We start with a nanobody of 122 residues, sitting with all three CDR loops against the helices and loops of a helix-turn-helix domain protein from Planctomycetota.

The target sequence is: MPKLSQYLTIKEAAEYLGVSQNTLRNWGRDQKIPMHRNPINGYRLFRKSDLDEILNATGQPVTAKYGTKPR

The starting nanobody, numbered sequentially rather than by an antibody scheme, is: QVQLQESGGGLVQAGGSLRLSCAVSGSTGLILSLDWYRQAPGKQRELVASLGYFYGATYADSVKGRFTITRDNAKNTVYLQMNSLKPEDTAVYYCHASIVVYRGRLHSEDYWGQGTQVTVSS

Structure prediction before any mutation:
Amino acid sequence: MPKLSQYLTIKEAAEYLGVSQNTLRNWGRDQKIPMHRNPINGYRLFRKSDLDEILNATGQPVTAKYGTKPR
Amino acid sequence: QVQLQESGGGLVQAGGSLRLSCAVSGSTGLILSLDWYRQAPGKQRELVASLGYFYGATYADSVKGRFTITRDNAKNTVYLQMNSLKPEDTAVYYCHASIVVYRGRLHSEDYWGQGTQVTVSS
Repeated sequence: MPKLSQYLTIKEAAEYLGVSQNTLRNWGRDQKIPMHRNPINGYRLFRKSDLDEILNATGQPVTAKYGTKPR
Repeated sequence: QVQLQESGGGLVQAGGSLRLSCAVSGSTGLILSLDWYRQAPGKQRELVASLGYFYGATYADSVKGRFTITRDNAKNTVYLQMNSLKPEDTAVYYCHASIVVYRGRLHSEDYWGQGTQVTVSS
């Protein structure tokens, strides 16, 4: 099976979930969802599999792409 | 529509134990956290224990080692086991849930129970 260690930046994750970047930043700060740091530049990263769990649990489609969700 | 209903409060002597329960009904989203807060008369409400969907349990320093938060996913119920109770634990204990719901977009919503009184006599 392929390893899917796909990480999204805060902008990409926010677009993927359809929430504001500030909402996602607060969720990470408050340990509501796992937030990781890029070891080179320190940027916030979110594992796509964790975001997919949120989408699945709320009845939303999961896609192979990140970014803007269908309207 | 989401309802949180606490139970298990009461009067207990110092050193005793109580187990609080919080039943969650009507949820249509992802529960990101289930939490216990408490509020003593004249004091601000404080977080006592939290159980996160992606993380485990966390505790206020004042209750570490004495209180344990657990969840029965099949019953959609969270518990707070309170051991070695002290008079300063006397408070109204509130169940709280942070839930992600879809309402045209994803939103985070907070829900509170009505509270249950815990009284610890010396």

Nothing here has been made or tested; structures and binding effects alike are predictions.

From CDR1, Leu30 rests on the target's Ile54 and Ala57, and Leu32 on Trp27 and Lys32. In CDR2, Tyr53 hydrogen-bonds to the target's Glu53, while Phe54 and Tyr55 cover its loop around Ile33 and Pro34. CDR3 hydrogen-bonds to the target's Lys32 through Ser98 and spreads over Trp27, Leu17, Thr58 and Gln60. We compare each mutant with the parent, the best design so far.

For Y53L, in CDR2, the model expects binding to fall sharply. The binder's tyrosine hydrogen-bonds to the target's Glu53, which a leucine side chain cannot do, and no reliable binding pose emerges.

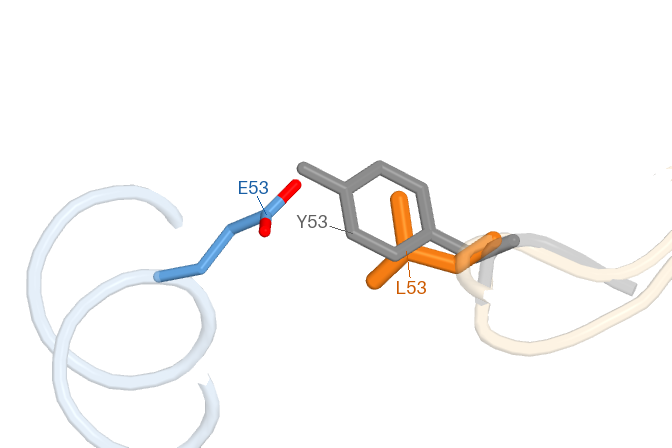
Y53L beside the target's Glu53, with the old side chain in gray, the new one in orange and target residues in blue. Throughout, dashed lines are the polar contacts of just the one model drawn; the text follows the consensus of the predictions, so the two can differ.

Checked in silico, Y53V looks like a major downgrade. Valine also lacks a donor for the target's Glu53, and again the model cannot place the binder with confidence. That carboxylate probably wants a polar partner.

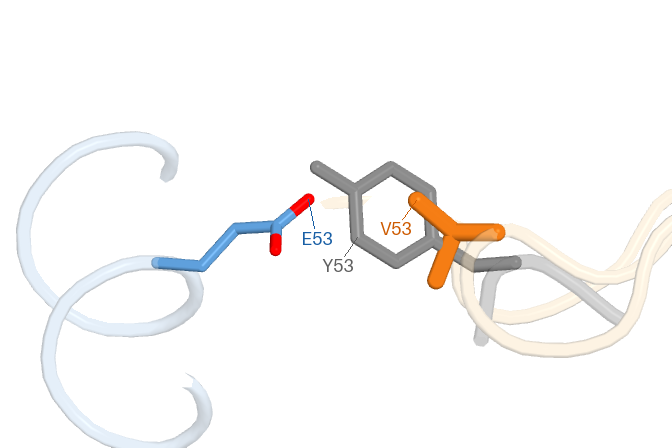
Y53V beside the target's Glu53.

If the binder takes on L30I, in CDR1, its engagement with the target will likely be impaired. Isoleucine touches the target's Ile54 and Ala57 just as leucine does, so the contacts don't explain the loss.

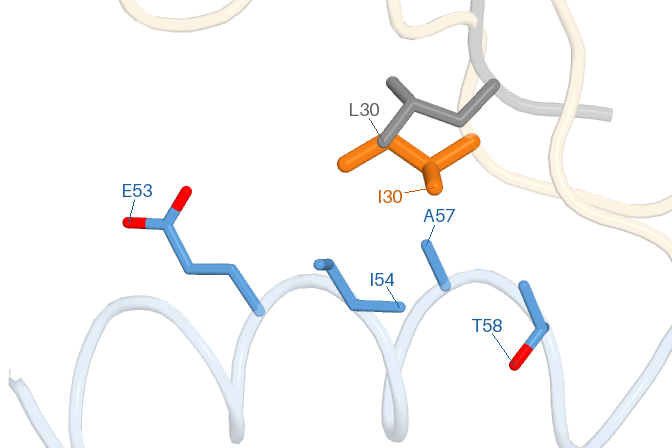
L30I with the target's Glu53, Ile54, Ala57 and Thr58.

Under L106V, in CDR3, the interface is predicted to weaken. Leucine lies against the target's Leu17 and Thr58; the shorter valine meets Val19 instead, and the binder's Val100 loses Thr58 too. Being hydrophobic seems insufficient here.

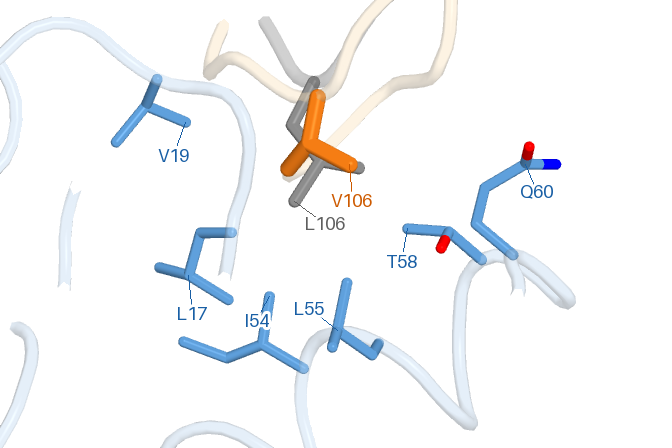
L106V among target residues including Leu17, Val19 and Thr58.

L106F leaves the nanobody a much weaker binder in the model. With a ring replacing the leucine that meets the target's Leu17 and Thr58, there is no dependable pose. The spot may be selective for shape.

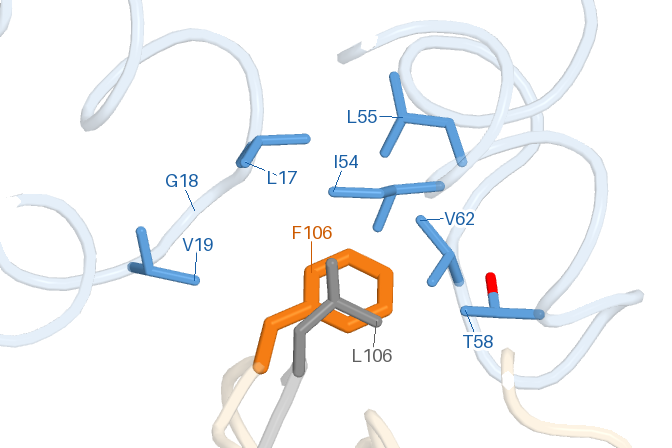
L106F among target residues including Leu17, Val19 and Thr58.

For Y53H together with S98D, the model expects binding to rise. Histidine keeps the hydrogen bond to the target's Glu53, and in CDR3 aspartate turns serine's hydrogen bond with the target's Lys32 into a salt bridge. Some packing by the binder's Leu32, Phe54 and Val100 is lost. The charge pair may outweigh that, but we cannot credit either change alone. Both go into the new parent.

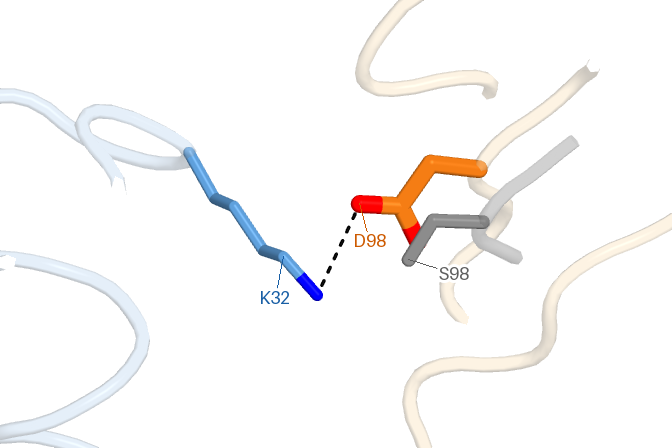
S98D beside the target's Lys32.

In silico, F54Q, in CDR2, looks like a large step down. Phenylalanine covers the target's Ile33, Pro34 and Asp50. Glutamine trades Asp50 for Gln31 and hydrogen-bonds to the backbone of Ile33, while the binder's Tyr55 loses its hold on both Gln31 and Ile33. CDR1 gains some packing, but apparently nothing makes up for the ring, so the parent stays.

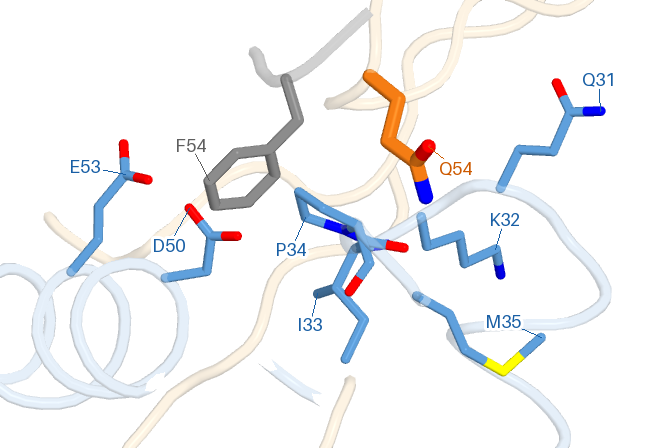
F54Q with target residues including Gln31, Ile33, Pro34 and Asp50.

If we introduce Y102L, in CDR3, engagement will likely suffer. Tyrosine lies against the target's Gln60, whereas leucine only grazes Thr58, perhaps for lack of reach.

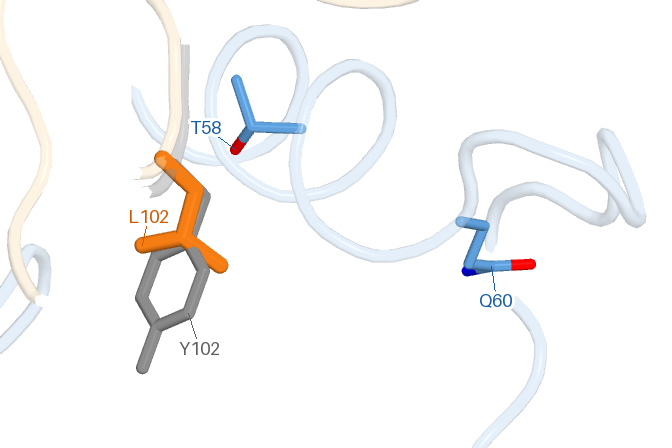
Y102L near the target's Thr58 and Gln60.

Under H107L, also in CDR3, the predicted interface is neither stronger nor weaker. Either side chain merely brushes the target's Trp27. The binder's Tyr55 lets go of Gln31 and Ile33 at no evident cost, which suggests those contacts are dispensable. The parent keeps its histidine.

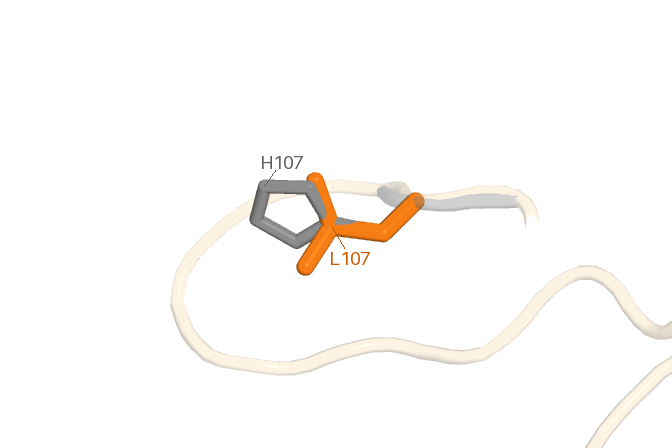
H107L, with no target residue near enough to be drawn.

L106Y leaves us with a far weaker predicted binder. Leucine's fit against the target's Leu17 and Thr58 gives way to an uncertain pose, as with phenylalanine. Aromatic rings may be too bulky here.

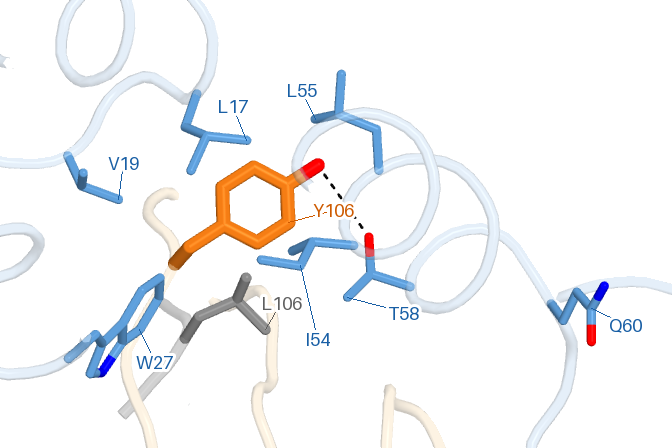
L106Y among target residues including Leu17, Trp27 and Thr58.

For L106P, the model expects binding to drop steeply, and it settles on no trustworthy pose. Proline lacks leucine's reach toward the target's Leu17 and Thr58, and it also constrains the backbone. With smaller and larger replacements both losing, leucine's particular shape seems to matter.

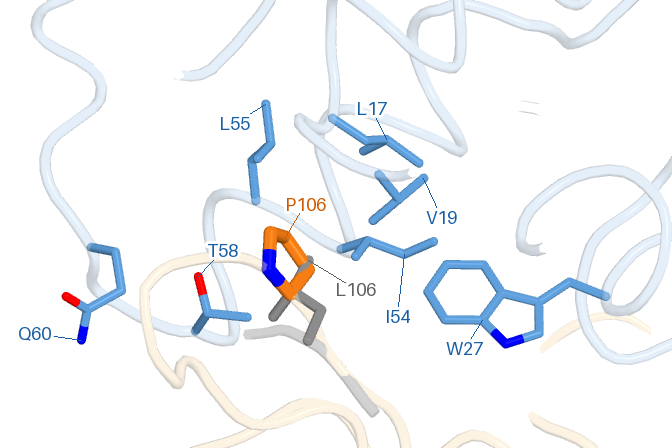
L106P among target residues including Leu17, Trp27 and Thr58.

Checked in silico, the CDR3 pair D98M and S108Y looks like a downgrade. Methionine still touches the target's Lys32 but cannot form the salt bridge. Tyrosine stays on the target's Trp27 but drops the hydrogen bond that Ser108 makes to Lys32 in the parent. Elsewhere, the binder's Phe54 regains Ile54 and its Val100 leaves Trp27. Stripping the lysine of polar partners is a plausible cause, though we cannot divide the blame.

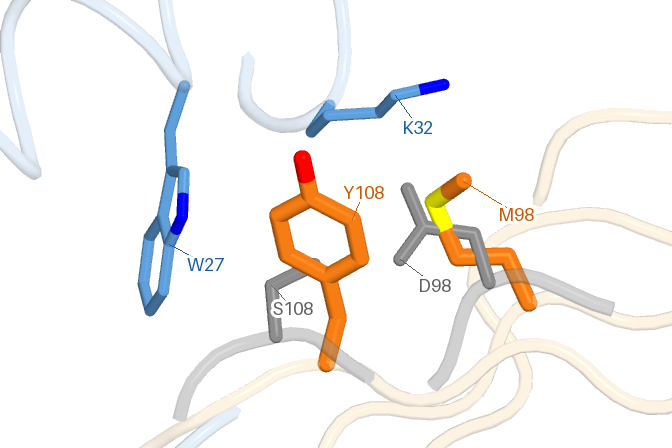
D98M and S108Y with the target's Trp27 and Lys32.

If the binder takes on V100G, in CDR3, its engagement will likely be severely impaired. The parent's valine nestles against the target's Trp27 and Ile54, and without it the pose becomes unreliable. Glycine probably leaves a hydrophobic gap and may loosen the loop.

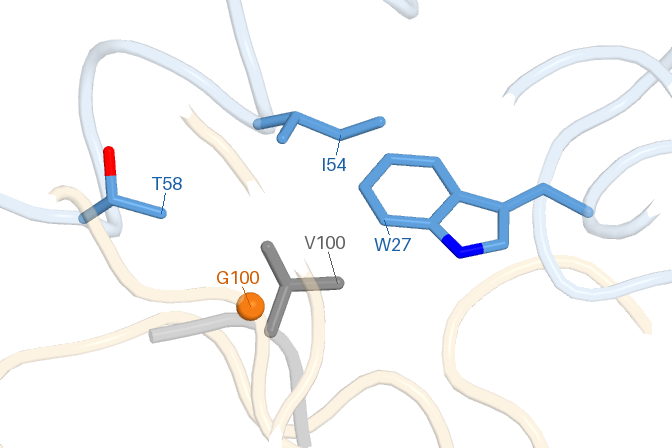
V100G with the target's Trp27, Ile54 and Thr58.

Under Y102T, the modelled interface becomes much weaker. Threonine settles on the target's Thr58 and gives up tyrosine's contact with Gln60. New contacts from the binder's Leu32, Ser33 and Val100 do not rescue it. Both replacements miss Gln60, so the long aromatic side chain seems valuable.

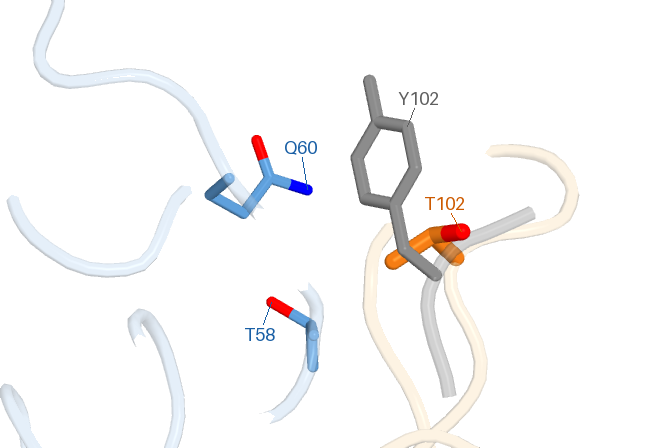
Y102T near the target's Thr58 and Gln60.

S108T leaves the nanobody a stronger binder by prediction. Threonine sits on the target's Trp27 as serine does, yet the hydrogen bond to Lys32 disappears, and the binder's Asp98 keeps its salt bridge but no longer packs on that lysine. The contacts don't account for the gain, though the added methyl may suit the indole ring. We carry Thr108 forward.

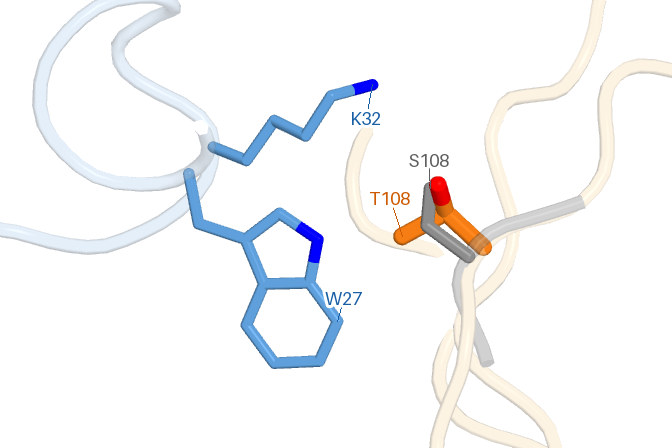
S108T with the target's Trp27 and Lys32.

For G29D, in CDR1, the model expects binding to fall. Glycine only skims the target's Ala57 and Thr58, while aspartate presses on Thr58 without gaining a charged partner. The binder's Phe54 and Asp98 pick up packing, but its Val100 comes away from Trp27 and Ile54, which may be the greater cost. Glycine stays.

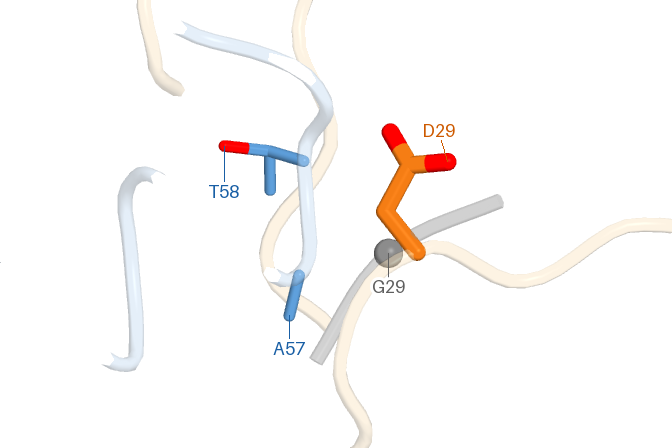
G29D beside the target's Ala57 and Thr58.

In silico, G52K, in CDR2, looks like an upgrade. Glycine has no lasting contact with the target, whereas lysine's long side chain lies along Gln31, and the binder's Thr108 now hydrogen-bonds to the target's Lys32. The lysine forms no salt bridge, so the added packing and hydrogen bond are the likelier explanation. This mutant becomes the parent.

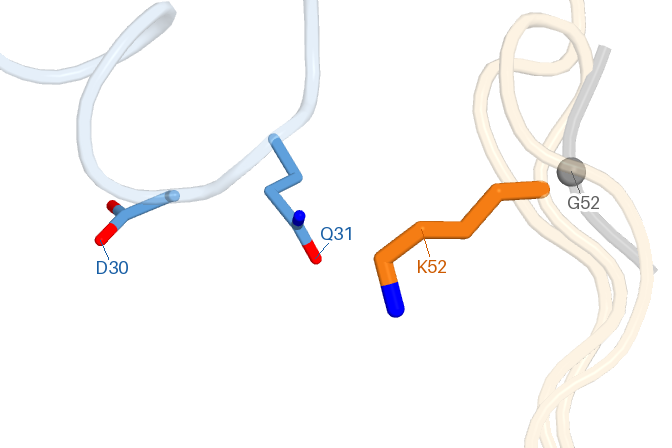
G52K with the target's Asp30 and Gln31.

That gives us the best design overall, carrying G52K, Y53H, S98D and S108T. It is predicted to bind far better than the starting nanobody, and the model is confident in its interface.

Its sequence is: QVQLQESGGGLVQAGGSLRLSCAVSGSTGLILSLDWYRQAPGKQRELVASLKHFYGATYADSVKGRFTITRDNAKNTVYLQMNSLKPEDTAVYYCHADIVVYRGRLHTEDYWGQGTQVTVSS

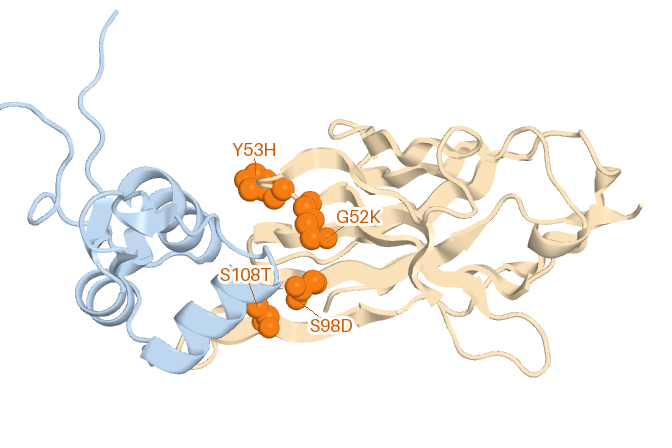
The final complex, with the target in pale blue, the binder in pale orange and the side chains that differ from the start as orange spheres.

So what does this target want? The predictions favor closely fitted nonpolar side chains: the binder's Leu30 on the target's Ile54 and Ala57, Val100 on Ile54, and Leu106 on Leu17 and Thr58. They favor aromatic rings at binder position 54, over Ile33 and Pro34, and at 102, reaching Gln60.

Around that packing, they favor polar partners for the target's charges: a hydrogen-bond donor such as histidine at binder position 53 for Glu53, and aspartate at 98 for Lys32, although those changes are only seen to help together. Threonine at 108, against Trp27, and lysine at 52, along Gln31, each add to predicted binding.

The predictions argue against aliphatic residues at binder position 53, shorter side chains at 100 or 102, aspartate at 29, and trading away the polar groups at 98 and 108 together. They also argue against reshaping the leucines at 30 and 106, where even a conservative swap costs predicted binding.